Biochemist: A glutamate sits on a strand of our target, between helices bearing both charged and greasy side chains. The protein is a universal stress protein UspA related nucleotide-binding protein from Halobacteria, possibly just one domain.

Target: MEIWTKQIIVPVDSSEQSTKALTYAVEEEPDAELTLIHAYGLDAHAGRGAVVQPTSEAIDASEEQAKEVLAAAQDVAVDAGHDGTIETVAEVGDPEKVITAHAEDVDAVYIGSHGRKGTARVLLGSVAEKVVRRAPVPVTVVK

Starting nanobody: QVQLQESGGGLVQPGGSLRLSCAASGTIARIYSMGWYRQAPGKERELVASIFYGDIIFYAESVEGRFTISRDNVKNTLYLQMNSLKPEDTAMYYCRDYSRSSWGQGTQVTVSS

Here is the predicted structure of the unmutated complex.
């Protein structure tokens, strides 16, 4: 290995705040190896509630919805001028746990201050707060 | 790019056992969300078992109680222990990485008397 390229992750959802964090990350690290990560749930996407076990159709549908979020985020990164590699990762699980687990493999995290339901009175959403507390690498919270 | 390579398929008599492996390469990052699918001749590819972050596991009804999915996150390797094999289990078995939407090349399992 002759060249060290910084590796960063940016958690994404369909929110304005995740888009701002992604744009900022690309502006700061245009040459980094970028991983876009989206955490999702099977029961929420399947529309089956607390069913004992999701069907293969429900798993596939949830994965497809996650791929759409990641594709949109990839377009944002490209449009913002990212020159490095872009990888997309979809994971089932609690966002803070999924993000923290993947942070072990990178140099830094860029995350929005709020998710889809951010409020003007709260400076830091619960996912971002937990990631700041638990991630083993520097975390930049983007407002 | 993540590359998936299945192994462990073969010919076995009804009632027998096989252990499939799927090794992921091309990344040192851990891979959490993976599954096994199979496709018999003339049939559509179908889910066999899935495993997700936190060891959340799902099985198709046709294999529950006979097959066991597991993984080694350090080696990025997915396993399928197949016991009490039946002729109906004859298929090409594929590994899937849900996180990156990747498929392996497949390994053939043939259950024949």
């Amino acid at each position: 290995m002759e060249i060290w390229t910084k590796q960063i992750i940016v958690p994404v959802d369909s929110s304005e705040q995740s888009t701002k964090a992604l744009t900022y990350a690309v502006e700061e690290e245009p040459d980094a190896e970028l991983t876009l990560i989206h955490a999702y749930g099977l029961d929420a996407h399947a529309g089956r509630g607390a069913v004992v076990q999701p069907t293969s159709e429900a798993i596939d549908a949830s994965e497809e919805q996650a791929k759409e979020v990641l594709a949109a985020a990839q377009d944002v990164a490209v449009d913002a001028g990212h020159d490095g590699t872009i990888e997309t990762v979809a994971e089932v699980g609690d966002p803070e746990k999924v993000i923290t687990a993947h942070a072990e493999d990178v140099d830094a995290v860029y995350i929005g201050s709020h998710g889809r339901k951010g409020t003007a009175r709260v400076l830091l959403g619960s996912v971002a707060e937990k990631v700041v507390r638990r991630a083993p690498v520097p975390v930049t919270v983007v407002k | 790019q993540v590359q998936l390579q299945e192994s462990g398929g073969g010919l076995v008599q009804p009632g027998g056992s096989l252990r499939l492996s799927c090794a992921a390469s091309g990344t040192i990052a851990r891979i959490y969300s993976m599954g096994w699918y199979r496709q018999a001749p003339g049939k559509e590819r179908e889910l066999v078992a899935s495993i997700f972050y936190g060891d959340i596991i799902f099985y198709a009804e046709s294999v529950e109680g006979r097959f066991t999915i597991s993984r080694d996150n350090v080696k990025n390797t997915l396993y399928l222990q197949m016991n009490s094999l039946k002729p109906e289990d004859t298929a090409m078995y594929y590994c899937r990485d849900y996180s990156r939407s990747s498929w392996g090349q497949g390994t053939q399992v043939t259950v024949s008397s």

Structural biologist: That is the target's Glu91. Numbering is sequential along each chain, without an antibody scheme. Mutated residues are the binder's, and the partners they touch are the target's. All structures and outcomes here are computed, not measured.

Biochemist: Tyr32 in CDR1 lies against Glu91, Ala101 and His102; Tyr53 in CDR2 against Lys97, Val98 and Ala101. Could Tyr32 to Leu with Tyr53 to Trp tighten the hold?

Structural biologist: No, the predicted hold is looser. Trp53 keeps those partners, but Leu32 retains only Glu91, perhaps lacking the ring's reach.

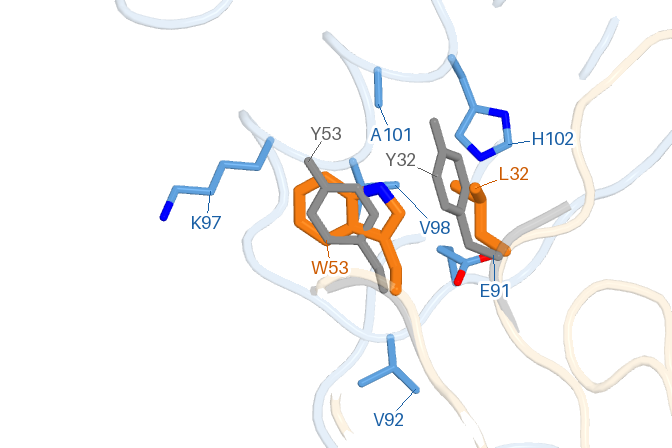
Tyr32 to Leu and Tyr53 to Trp near Glu91, Val98 and His102, with old side chains gray, new ones orange and target residues blue. Each close-up shows one of several predicted models, with close polar atoms joined by dashes; only those that persist from model to model count as bonds in the text.

Biochemist: Tyr59 in CDR2 makes a backbone hydrogen bond to Gln53; Ser101 in CDR3 hydrogen-bonds to Glu63 and touches Lys67. Does Tyr59 to His with Ser101 to Val enhance affinity?

Structural biologist: No, predicted affinity falls. Both hydrogen bonds go, and valine probably suits those charged neighbours poorly.

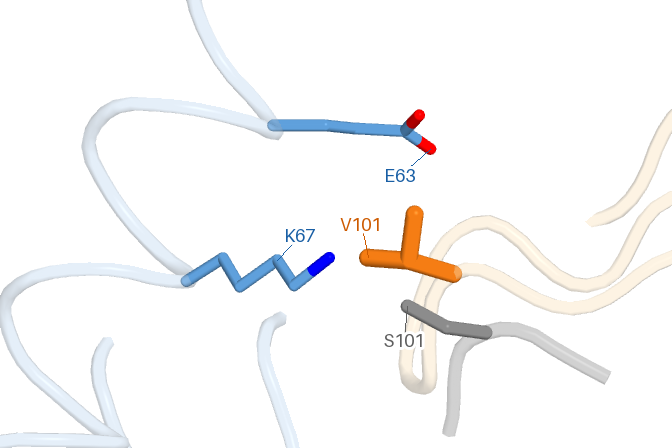
Ser101 to Val beside Glu63 and Lys67.

Biochemist: Ser33 in CDR1 hydrogen-bonds to Glu91; Phe52 in CDR2 nestles against Leu42, Ile59 and Val92. With Ser33 to Glu and Phe52 to Tyr, would the binder grip more firmly?

Structural biologist: Far less firmly, in prediction, with no reliable placement. Glu33 could repel Glu91, or the added hydroxyl could disturb the greasy patch.

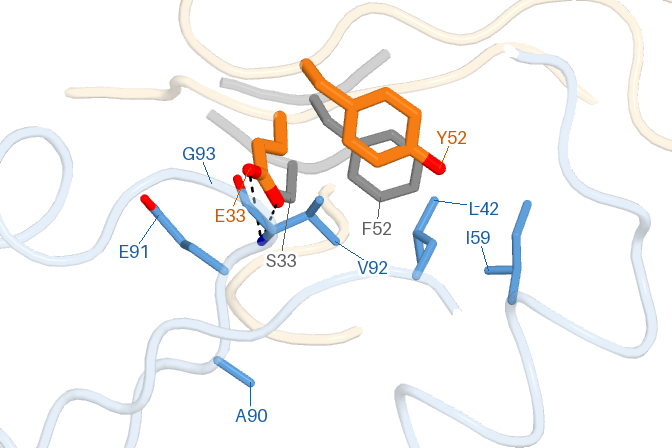
Ser33 to Glu and Phe52 to Tyr near Ile59, Glu91 and Val92.

Biochemist: Phe58 in CDR2 covers Leu42, Gln53 and Pro54. How do you rate Tyr32 to Asn with Phe58 to Arg?

Structural biologist: Most likely very harmful; the modelled arrangement becomes uncertain. Losing two aromatic surfaces together may explain it.

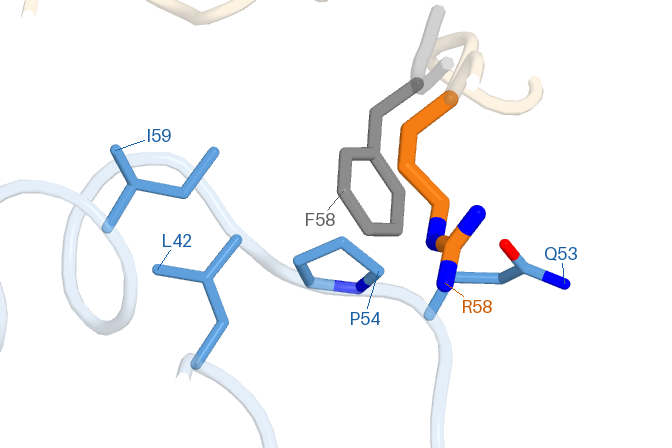
Phe58 to Arg near Leu42, Gln53 and Pro54.

Biochemist: Back to the residues touching His102 and Gln53: is Tyr32 to His with Tyr59 to Asn a gain or a loss?

Structural biologist: A large predicted loss. His32 gives up Ala101, and Asn59 only grazes Gln53. Either could contribute.

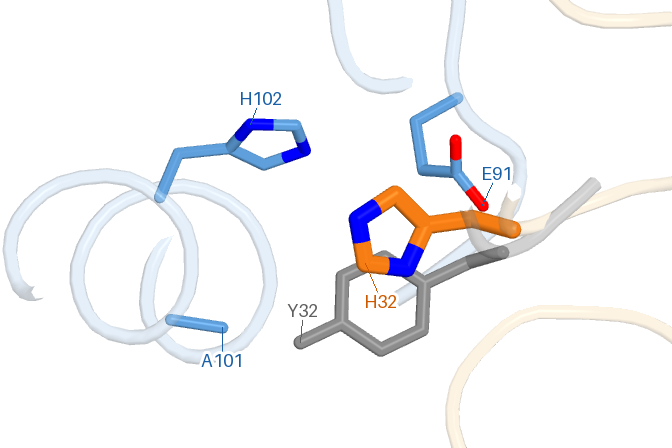
Tyr32 to His beside Glu91, Ala101 and His102.

Biochemist: Would Phe52 to Ile alone, against Leu42, Ile59 and Val92, hurt binding?

Structural biologist: Yes, it's predicted to hurt badly, leaving no trustworthy docking. Hydrophobicity alone seems insufficient; the patch may need phenylalanine's shape.

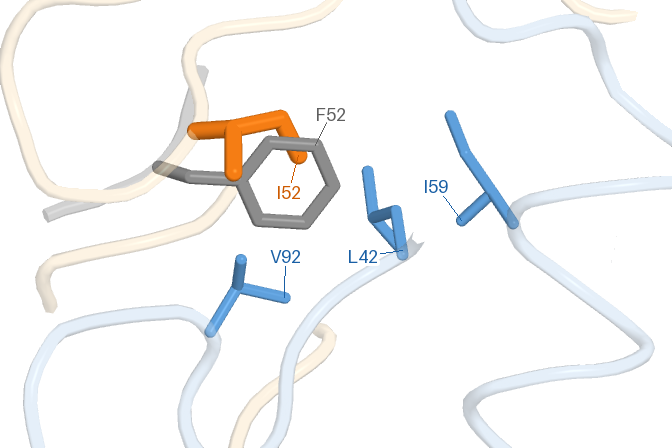
Phe52 to Ile near Leu42, Ile59 and Val92.

Biochemist: Ser99 in CDR3 hydrogen-bonds to Ala90 and Glu91, while Ser101 meets Glu63 and Lys67. Could Ser99 to Ala with Ser101 to Asp tighten the hold?

Structural biologist: Yes, the predicted hold is tighter, making this the working design. Ala99 keeps the backbone-to-backbone bond with Ala90, and Asp101 forms a salt bridge with Lys67. That charge pairing plausibly helps, though neither mutation is isolated.

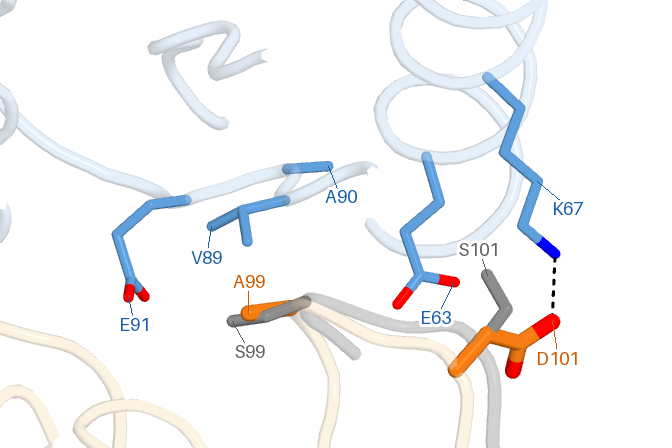
Ser99 to Ala and Ser101 to Asp near Lys67, Ala90 and Glu91.

Biochemist: With Ala99 bonded to Ala90, does Ala99 to Arg enhance affinity?

Structural biologist: No, computed affinity drops sharply, and the binder's position is unclear. With the backbones so close, a long side chain probably lacks room.

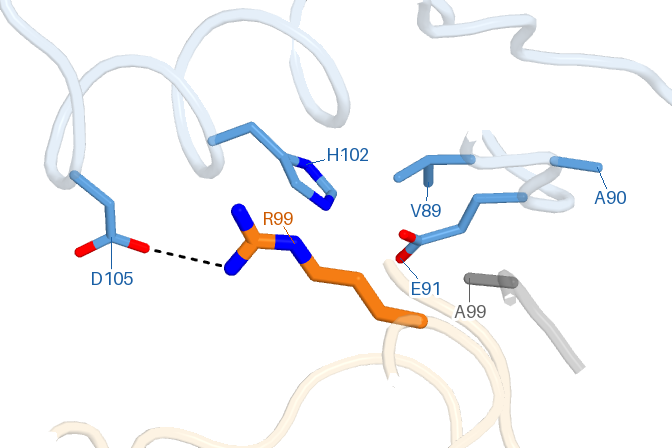
Ala99 to Arg near Val89, Ala90 and Glu91.

Biochemist: Tyr53 now touches Glu91, Lys97 and Ala101. Would Tyr53 to Phe grip more firmly?

Structural biologist: Yes, more firmly in the model, so it joins the working design. Phe53 keeps those contacts and regains Val98. Shedding the hydroxyl presumably suits this partly nonpolar spot.

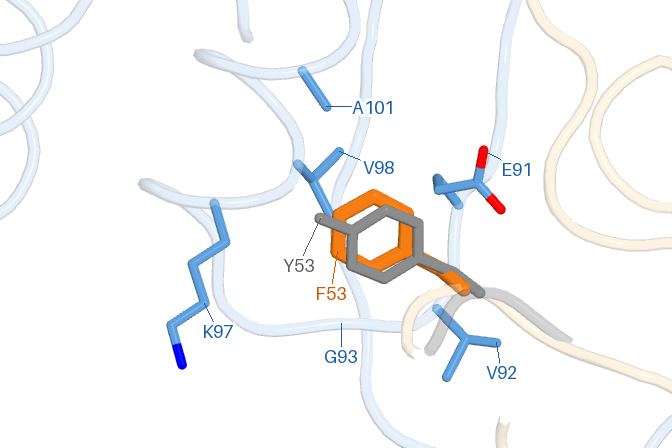
Tyr53 to Phe among Glu91, Lys97, Val98 and Ala101.

Biochemist: Given that packing and Asp101's bridge to Lys67, rate Phe53 to Trp with Asp101 to Tyr.

Structural biologist: Very harmful, by prediction. Trp53 exchanges Glu91 for Gly93, and Tyr101 touches Glu63 and Lys67 without a salt bridge. Extra bulk or lost charge could be responsible.

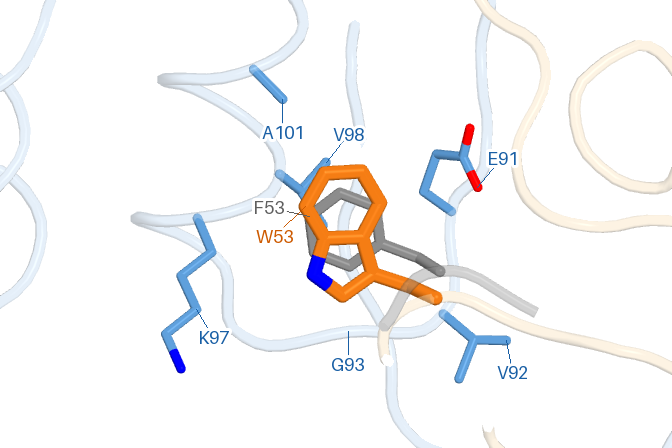
Phe53 to Trp near Gly93, Lys97 and Val98.

Biochemist: Phe53 lies against Lys97 as well as Val98 and Ala101. Is Phe53 to Glu a gain or a loss?

Structural biologist: A large computed loss. Glu53 touches only Gly93 and forms no bridge to Lys97. Nonpolar packing apparently matters more, and Glu91 may repel an acid.

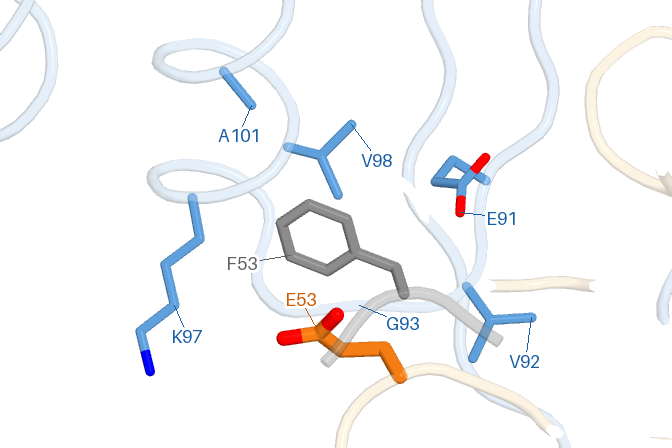
Phe53 to Glu near Glu91, Gly93 and Lys97.

Biochemist: Tyr98 in CDR3 rests on Glu63. Would Tyr98 to Arg hurt?

Structural biologist: No, it's predicted to help, and enters the working design. Arg98 merely brushes Ile59, Glu63 and Ala90, while the binder's Tyr32 gains a hydrogen bond to Ala101's backbone. Positive charge may suit the acidic surroundings, but the contacts offer no clear explanation.

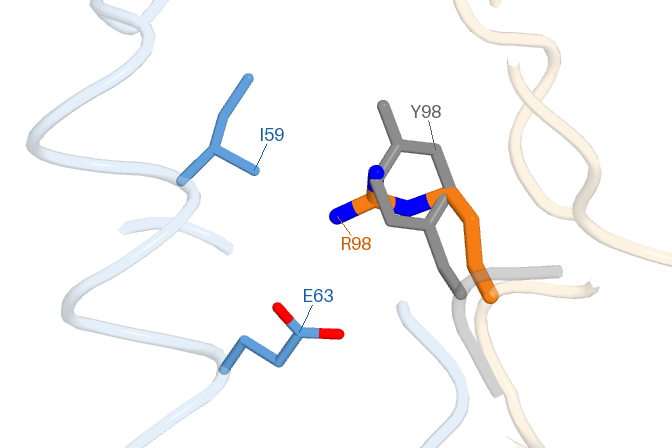
Tyr98 to Arg beside Ile59 and Glu63.

Biochemist: Arg96 in CDR3 forms a salt bridge with Glu63 but sits near the like-charged Lys67. Could Arg96 to Pro tighten the hold?

Structural biologist: No, the predicted hold is much looser. Pro96 makes no lasting contact. The bridge probably outweighs the repulsion, and proline may also distort the loop's base.

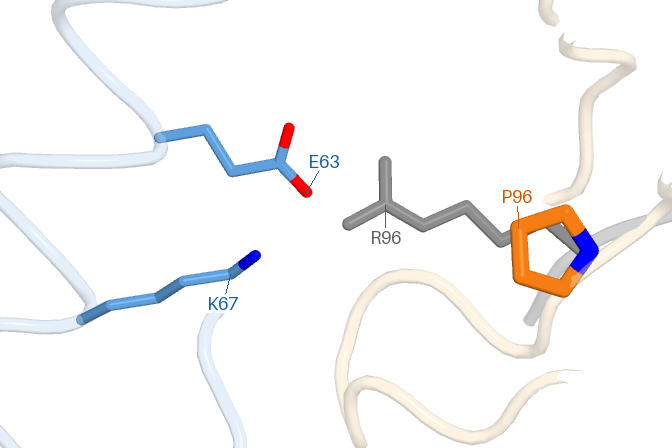
Arg96 to Pro near Glu63 and Lys67.

Biochemist: Tyr32 engages Ala101 and His102, and Ser33 bonds to Glu91. Does Tyr32 to His with Ser33 to Thr enhance affinity?

Structural biologist: No, predicted affinity is diminished. Thr33 preserves its bond, but His32 loses Ala101, as does the earlier Leu32. That suggests tyrosine's reach matters.

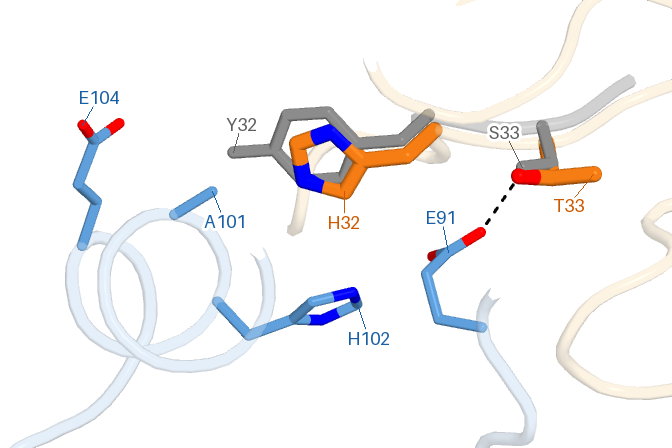
Tyr32 to His and Ser33 to Thr near Glu91, Ala101 and His102.

Biochemist: Ala29 in CDR1 touches Asp105. Would Ala29 to Met grip more firmly?

Structural biologist: About as firmly, in the model, so alanine stays. Met29 adds Thr35, His102 and Val106, but the binder's Tyr32 loses its hydrogen bond, possibly cancelling the benefit.

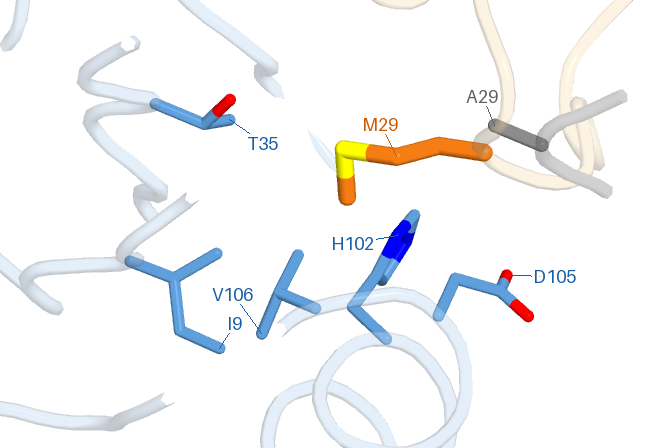
Ala29 to Met near Thr35, His102, Asp105 and Val106.

Biochemist: Phe58 now leans on Ile59, and Ala99 still pairs with Ala90. Rate Phe58 to Met with Ala99 to Lys.

Structural biologist: Most likely very harmful, with no dependable predicted complex. Lysine may crowd position 99 as arginine seems to, so methionine's effect is unknown.

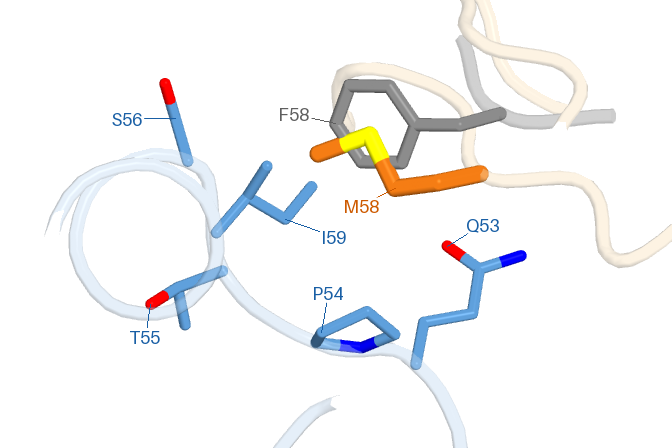
Phe58 to Met near Gln53, Pro54 and Ile59.

Biochemist: Arg98 skims Ile59, Glu63 and Ala90, beside that backbone pairing. Is Arg98 to Thr with Ala99 to Ser a gain or a loss?

Structural biologist: Neither, by prediction, so the working design stands. Thr98 makes little contact, while Ser99 keeps the pairing and bonds to Glu91. Either small residue seems to fit at 99.

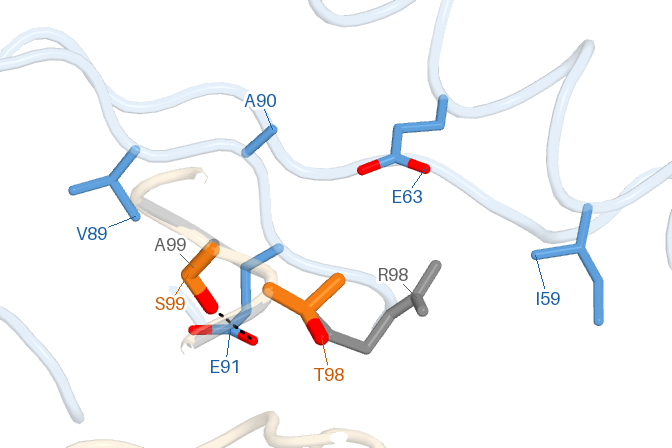
Arg98 to Thr and Ala99 to Ser near Glu63, Ala90 and Glu91.

Biochemist: Would Ala29 to Asn, next to Asp105, hurt?

Structural biologist: No real effect is predicted. Asn29 simply keeps that contact, suggesting a tolerant position.

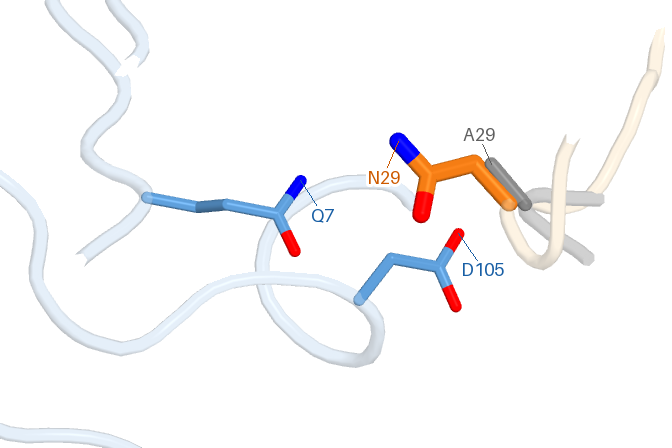
Ala29 to Asn near Gln7 and Asp105.

Biochemist: Which design comes out best overall?

Structural biologist: The one carrying Tyr53 to Phe, Tyr98 to Arg, Ser99 to Ala and Ser101 to Asp. Its interface is confidently modelled, and its predicted binding far exceeds the start's.

Final design: QVQLQESGGGLVQPGGSLRLSCAASGTIARIYSMGWYRQAPGKERELVASIFFGDIIFYAESVEGRFTISRDNVKNTLYLQMNSLKPEDTAMYYCRDRARDSWGQGTQVTVSS

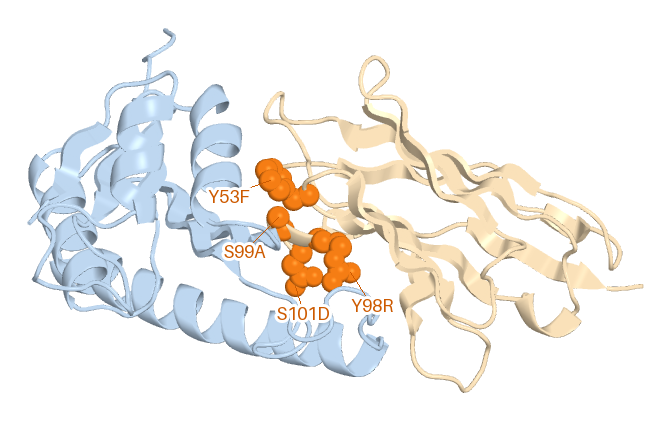
The final complex, with the target pale blue, the binder pale orange and the changed side chains as orange spheres.

Biochemist: So what does this target want?

Structural biologist: The predictions favor aromatic rings on the binder: Phe52 against Ile59 and Val92, Phe53 over Val98 and Ala101, and Tyr32 reaching Ala101 and His102. Phe58, also on Ile59, seems worth keeping, though it is never changed alone. Position 33 suits a small hydroxyl facing Glu91, and 99 a small residue that permits backbone pairing with Ala90.

Complementary charges complete the modelled interface: the binder's Arg30, Arg96, Arg100 and Asp101 pair with the target's Glu104, Glu63, Glu87 and Lys67, respectively. Arginine is preferred to tyrosine at 98, while 29 is permissive. The predictions argue against isoleucine at 52, an acid at 53, proline at 96 and long basic side chains at 99.